# An antibody Fv against an Enterococcus leucine-rich repeat protein

The starting design is an antibody Fv set against the helices, strands and loops of a leucine-rich repeat domain-containing protein from Enterococcus, possibly just one domain of it. All the complexes here are models, and the binding outcomes drawn from them are predictions, not measurements.

Target: MNTELENILTSEIDPLVSTFITRVVEPENQTAIQIKDRNLERCLKEHFGLSENEPITDKHMESLIVLDVSNQEIADLSGMEHAKNIENFRFNNNRVSDLSPLGELPNIKIIGADSNQISSLETLKDCPFT

Starting design: VH: QVQLQHSGGGLEQPGGSLRISCAASGFTIENYKMSWVRQAPGKGLQWVSTIIIPIDRIHYADSVRGRFTVSRDTSKNMVYLQMNSLRVEDTALYYCVKTDYEDSFWGQGTLVTVSS VL: DIQMTQSPATLSVSPGETVTLSCRASQSVNSYLAWYRHKAGQAPMILVSGFLTRQSGAPARFSGSGYGTEFTLTITSLQSEDFAVYYCLQYRGPLMTFGQGTKVEVK

Modelled complex:
């Protein structure tokens, strides 16, 4: 199996093996993440150097430790719940009202949320802050 | 404690190749940005390349694109810079840098000299 | 490409003085700006990064200020090790740019 699979990967490919090779050569287990706010999506793609046609994946989001998306007219933080390792997140001067995407993030140390439309910080009361 | 140990620097001819290495200790390179920065004699600091790990998104300065290749070996906690088609202007002290977080750590650098 | 311009190019000052170094970006870098001190024969030392937070190991006499396109580094009570070259670095997105440096030298 191993030797024949390697030979198939380096030589001619039939349809059945091509299907298997496509699944095998997929570089890592990545899941596309939907970022609903177009301005947040643009900022994230800029951060990673992605083109408009390239998806943001769970691995991209997991790699975020520090992110500043201030002054970007962002209204919806949906998708940020996938930033499982984020420590410092700044989104000052936006239009955010719902902080629920941040509520389960275990490593948050710094949040910059000034000049938004937030009426309650209750979502964040159980977050680990310093 | 975080340390970045360089190796592989030396003298090469124009058009030659050289591979320099950076061994990390005190952290695993998984989930970090790792960068190469250089300083030519008498010049300022110049960014060369960055690899975003684990997604392996790699970016190069225009001056080295197509000639230099960054790679990593996570099992050895190593980052590499393969330098091909070397030019005299590539002569510099090369630093490996951990740059993704509130802290930034630099190695002592390794000297690459390109001359006829 | 984001261009980083530092001023002044050279600053001649006496020990114990307070100085302010400037860095301007050609377009906004938000808070993705770092300051480095580089003494000859040593690796560059980060002083301030990210949200203009002084880095661990950096002396308390260093402080950063700014957002977007205009940034400053203030050094109070200059010490002998502070006579060096200072660089700002933008790291918004994957492409990074150093400023050309400001040399701080003894008067």
């Amino acid at each position: 199996m191993n030797t024949e699979l390697e030979n198939i990967l380096t030589s001619e490919i039939d349809p059945l093996v091509s299907t298997f090779i496509t699944r095998v050569v997929e570089p890592e287990n990545q899941t596309a993440i939907q970022i609903k706010d177009r301005n947040l999506e643009r900022c994230l793609k800029e951060h990673f150097g992605l083109s408009e046609n390239e998806p943001i994946t769970d691995k991209h989001m997991e790699s975020l430790i520090v992110l500043d998306v201030s002054n970007q007219e962002i209204a919806d933080l949906s998708g940020m719940e996938h930033a499982k390792n984020i420590e410092n997140f700044r989104f000052n001067n936006n239009r955010v009202s719902d902080l629920s995407p941040l509520g389960e993030l275990p490593n948050i140390k710094i949040i910059g949320a000034d000049s938004n439309q937030i009426s309650s910080l209750e979502t964040l009361k159980d977050c680990p802050f310093t | 404690q975080v340390q970045l140990q360089h190796s592989g620097g030396g003298l090469e001819q124009p058009g030659g190749s050289l591979r320099i290495s950076c061994a990390a200790s005190g952290f695993t390179i998984e989930n970090y940005k790792m960068s190469w920065v250089r300083q030519a004699p008498g010049k300022g600091l110049q960014w060369v390349s960055t690899i975003i790990i684990p997604i392996d998104r790699i970016h190069y300065a225009d001056s080295v694109r197509g000639r230099f290749t960054v790679s990593r070996d996570t099992s050895k906690n190593m980052v590499y810079l393969q330098m091909n088609s070397l030019r005299v202007e590539d002569t510099a002290l090369y630093y490996c840098v951990k740059t993704d977080y509130e802290d930034s750590f630099w190695g002592q650098g390794t000297l690459v000299t390109v001359s006829s | 490409d984001i261009q980083m311009t530092q001023s002044p190019a050279t600053l001649s000052v006496s020990p114990g003085e307070t100085v302010t170094l400037s860095c301007r970006a050609s377009q906004s870098v938000n808070s993705y700006l770092a300051w480095y001190r580089h003494k000859a024969g040593q690796a560059p030392m980060i002083l301030v990064s990210g949200f203009l937070t002084r880095q661990s190991g950096a002396p308390a006499r260093f402080s950063g200020s700014g957002y977007g396109t205009e940034f400053t580094l203030t050094i109070t009570s200059l010490q002998s090790e502070d006579f060096a070259v200072y660089y700002c670095l933008q790291y918004r997105g994957p492409l990074m740019t150093f400023g050309q440096g400001t040399k701080v030298e003894v008067k």

Numbering runs sequentially along each chain. In CDR-H2, heavy I55 rests on target K59 and H60, while heavy R57 reaches target G49 and E54. In CDR-H3, heavy E102 hydrogen-bonds to target N88. Light N30, S31 and Y32 in CDR-L1 gather around target D68, joined by framework residue light Y67. Light F51 in CDR-L2 lies across target V66, N88 and R90, and in CDR-L3, light R92 pairs with target E46 and light P94 meets target G49. The starting design is our first lead.

## The loops facing the helices and D68

The first design is light Y32->K + R92->Q. The tyrosine packs against target L67 and D68 and hydrogen-bonds to the D68 backbone, while the arginine forms a salt bridge with target E46. With this pair included, the binder is predicted to underperform the current lead. No reliable pose emerges. Losing the ring's packing could be responsible, but the two edits cannot be separated.

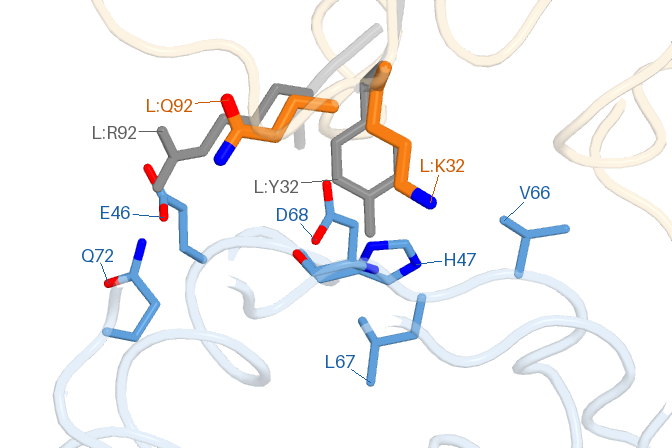
Light Y32->K + R92->Q, overlaid on the earlier pose near target E46, L67 and D68, with old side chains gray, new ones orange and target residues blue. In every panel, a dashed line is a polar contact in that particular model; the text counts only contacts that most of the models share.

Heavy K33->S shortens a CDR-H1 lysine that only grazes target H47. The binder bearing it is expected to engage the target less tightly than the current lead. Again the model settles on no pose, and so faint a contact does not explain why.

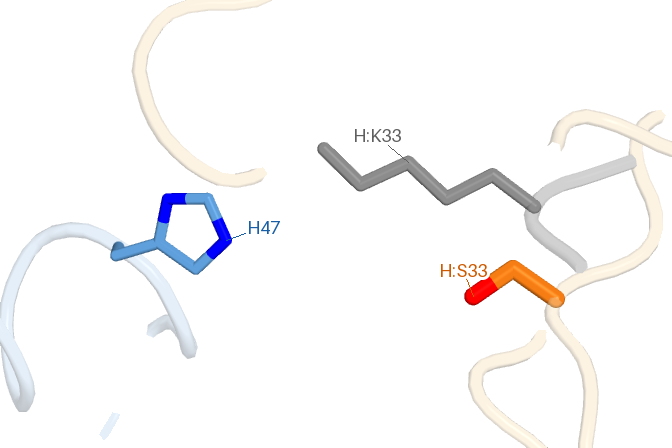
Heavy K33->S beside target H47.

Heavy I55->K replaces the isoleucine lying against target K59 and H60. The computed verdict is a loss, with no dependable pose. A plausible reading is that a positive charge sits poorly beside K59, where a compact nonpolar group can pack without repulsion.

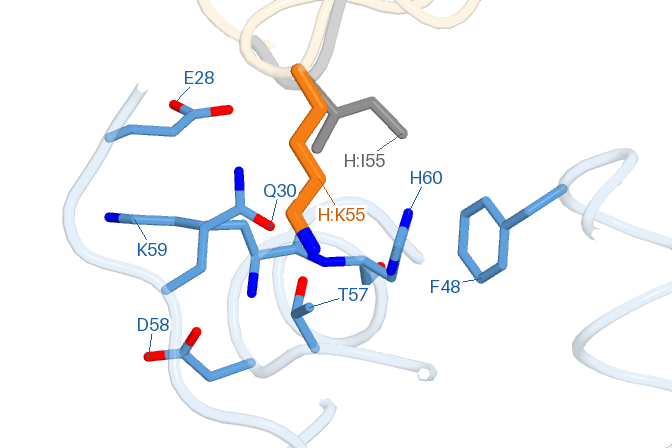
Heavy I55->K, overlaid on the earlier pose near target F48, K59 and H60.

## CDR-L2 and CDR-H2

Light F51->L changes the ring covering target V66, N88 and R90. If we introduce it, we see steady predicted binding. Leucine touches the same residues, suggesting that nonpolar bulk serves here without being aromatic. The lead keeps its phenylalanine.

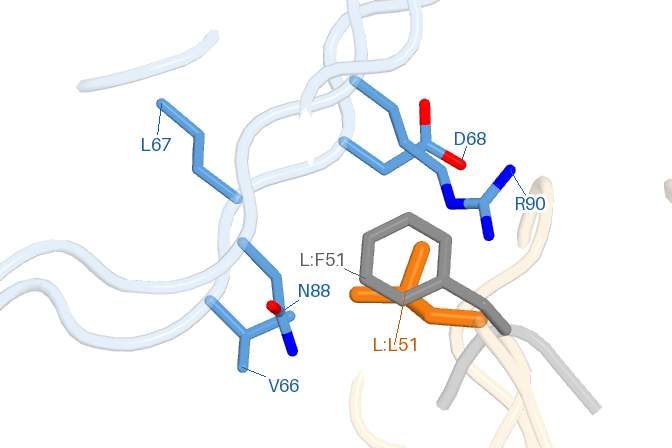
Light F51->L against target V66, N88 and R90.

Heavy I52->W enlarges a CDR-H2 residue that has no consistent contact with the target. In the modelling, it appears to boost binding greatly. The tryptophan packs against target H47, F48 and S63, so its broad indole probably covers a partly aromatic helical surface that isoleucine could not reach. This design becomes the current lead.

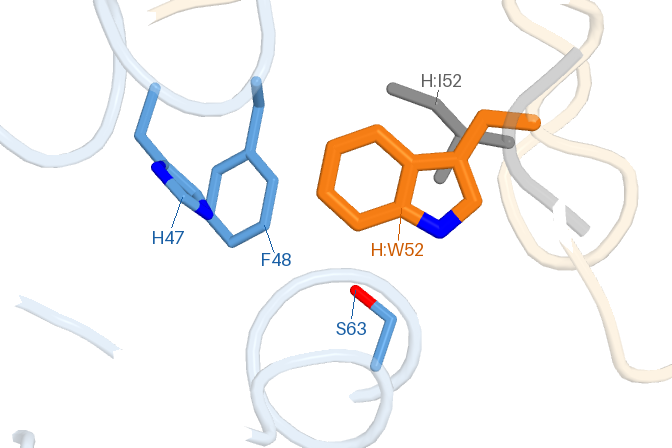
Heavy I52->W with target H47, F48 and S63.

Light G50->A adds a methyl group in CDR-L2, where glycine just brushes target N88. According to the model, it probably leaves recognition of the target intact. Alanine only skims target V66 and N88, apparently burying too little to matter, and is not kept.

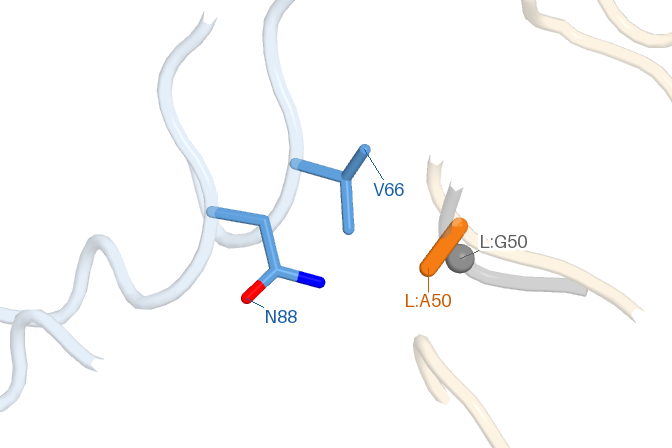
Light G50->A near target V66 and N88.

Next comes heavy I55->Y + light R92->V. In the current lead the isoleucine packs on target F48 and H60, and the arginine still pairs with target E46. With both edits, the binder is predicted to fall far short of the current lead, and no convincing pose is found. Tyrosine may be too bulky here, or valine too short to reach the target, but neither is tested alone.

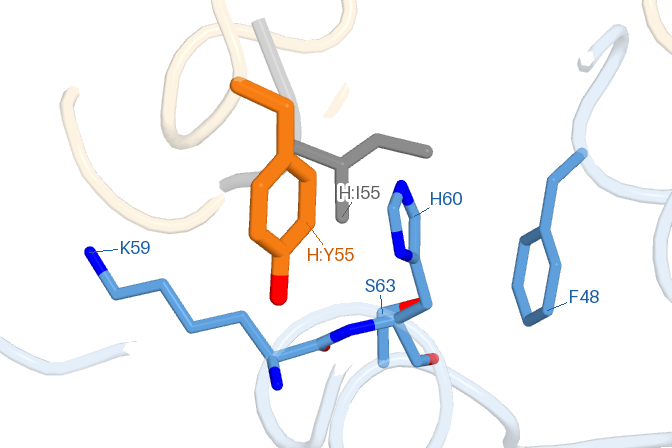
Heavy I55->Y, overlaid on the earlier pose among target F48, K59, H60 and S63.

Heavy R57->V removes a hydrogen bond to the target G49 backbone and a salt bridge with target E54. This binder is modelled to engage less tightly than the current lead. Valine makes only glancing contact with target F48, and light F51 loses a contact with target F89. This target loop seems to need arginine's reach and charged hydrogen-bonding tip.

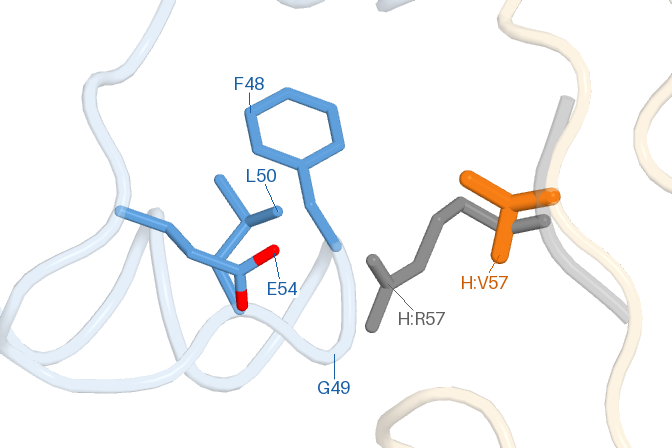
Heavy R57->V by target F48, G49, L50 and E54.

## CDR-L3, CDR-H3 and the strands

Light G93->E puts an acid in CDR-L3, where glycine lightly touches target E46 and H47. The prediction comes out neutral. Glutamate just grazes H47, and light Y32 gains packing on target V66, while light R92 loses its salt bridge and light P94 leaves target G49. Either these shifts cancel or that salt bridge is worth little. The edit is left behind.

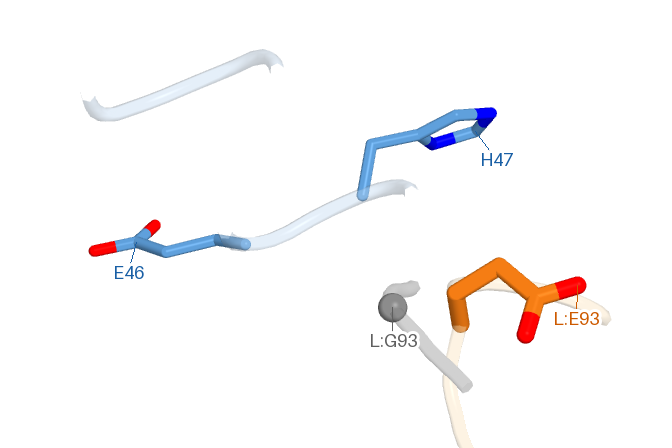
Light G93->E next to target E46 and H47.

Light R92->W exchanges the arginine paired with target E46 for an aromatic residue. If we introduce it, we can expect tighter binding. The tryptophan packs on target C43 and H47 and makes a backbone hydrogen bond to H47, although light F51 loses its contact with target F89. Burying this helix face probably pays more than an exposed ion pair, which must compete with water. The current lead now carries both tryptophans.

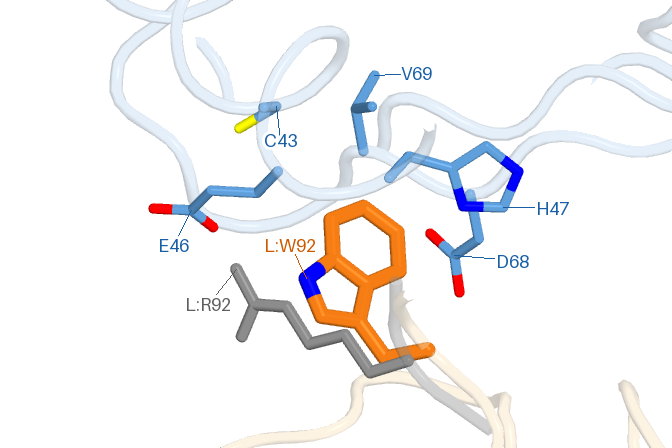
Light R92->W near target C43, E46 and H47, with the old binder overlaid on the new pose.

Heavy Y101->L alters a CDR-H3 tyrosine that hydrogen-bonds to target H47 and packs on both H47 and target V66. The calculation suggests that it compromises binding. Leucine retains only V66, so the tyrosine's ring and hydroxyl likely help by spanning from strand to helix.

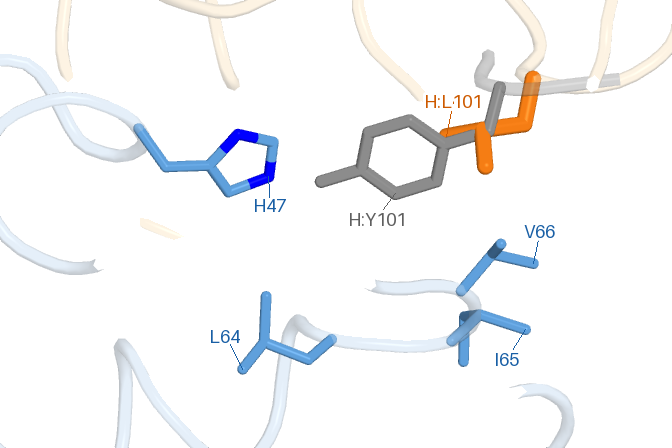
Heavy Y101->L with target H47 and V66.

In light F51->E + W92->R, the phenylalanine being replaced covers target V66, D68, N88 and R90, and the tryptophan holds target C43 and H47. By the model, the pair probably impairs recognition severely. Glutamate contacts only R90, forming a salt bridge, and arginine returns to target E46, yet these ion pairs apparently cannot replace the lost packing. Undoing the tryptophan should account for some of the drop, though glutamate's share is uncertain.

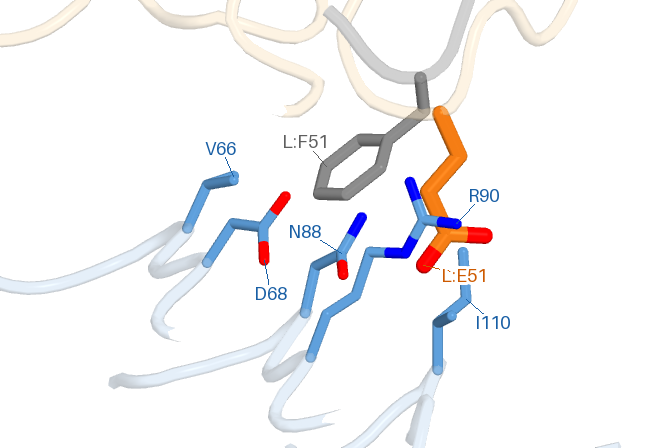
Light F51->E against target V66, D68, N88 and R90.

Light F51->N + G93->P changes that same phenylalanine, along with the glycine skirting target E46 and H47. As long as both are present, the binder is predicted to trail the current lead. Asparagine touches only target R90, and proline packs on H47. Light Y32 and W92 gain hydrogen bonds to H47 and E46 respectively, but W92 loses its backbone bond to H47, and light Y67 and P94 lose packing on target D68 and G49. Reduced strand coverage or a stiffened CDR-L3 could be the cause.

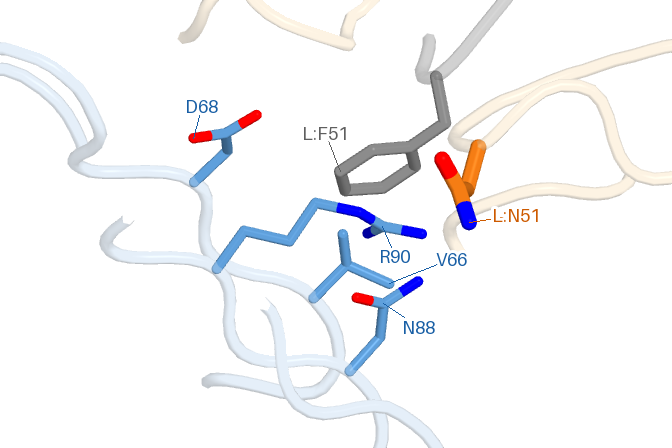
Light F51->N facing target V66, D68, N88 and R90.

Heavy E102->Y + light G93->L replaces a glutamate that by now packs on target V66, and the glycine beside target E46 and H47. The binder bearing them is predicted to engage more tightly than the current lead. Tyrosine keeps the V66 contact and leucine packs on E46. Light N30 and W92 gain hydrogen bonds to target Q72 and E46 respectively, while N30 loses packing on target D68 and light F51 on V66 and N88. A ring may suit V66 better than an acid does, and leucine adds contact surface, but the credit cannot be divided. Both edits are kept.

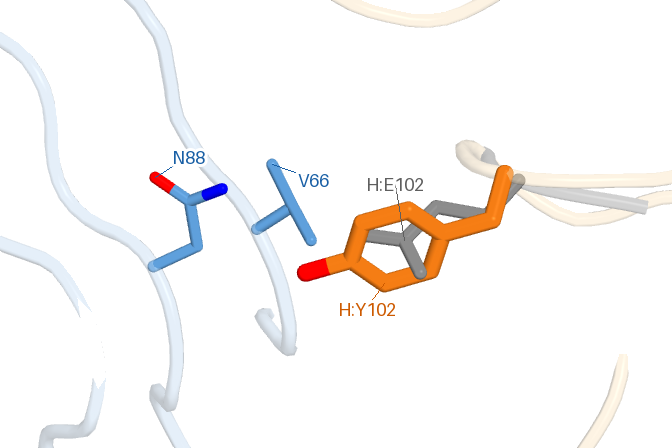
Heavy E102->Y near target V66 and N88.

## What the target wants

That last design is the best overall, carrying heavy I52->W + E102->Y and light R92->W + G93->L. Its interface is confidently modelled, and it is predicted to bind far better than the start.

Final design: VH: QVQLQHSGGGLEQPGGSLRISCAASGFTIENYKMSWVRQAPGKGLQWVSTIWIPIDRIHYADSVRGRFTVSRDTSKNMVYLQMNSLRVEDTALYYCVKTDYYDSFWGQGTLVTVSS VL: DIQMTQSPATLSVSPGETVTLSCRASQSVNSYLAWYRHKAGQAPMILVSGFLTRQSGAPARFSGSGYGTEFTLTITSLQSEDFAVYYCLQYWLPLMTFGQGTKVEVK

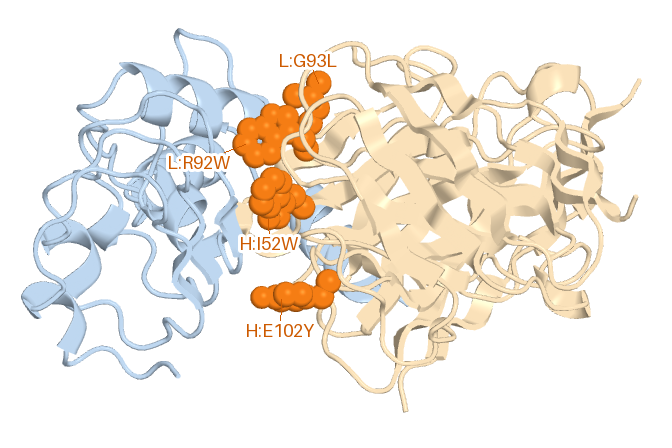
The final complex, with the target pale blue, the binder pale orange and side chains that differ from the start as orange spheres.

The predictions favor large aromatic side chains around target H47: tryptophan at heavy 52, reaching target F48 and S63, and at light 92, reaching target C43 and E46. Over target V66 they prefer tyrosine to leucine at heavy 101, although its H47 contacts are absent from the final model. Tyrosine at heavy 102 and leucine at light 93 are supported only as a pair.

They also favor keeping heavy R57 for target G49 and E54, a compact nonpolar heavy 55 by target H60, and heavy K33 for reasons unclear. Light 51 accepts phenylalanine or leucine. The light-chain hydrogen bonds to target D68 persist, though none is tested alone.

The main things the predictions discourage are a positive charge beside target K59, shortening heavy R57 and, on the evidence of paired edits, trading nonpolar packing for polar or charged groups, even when a salt bridge results.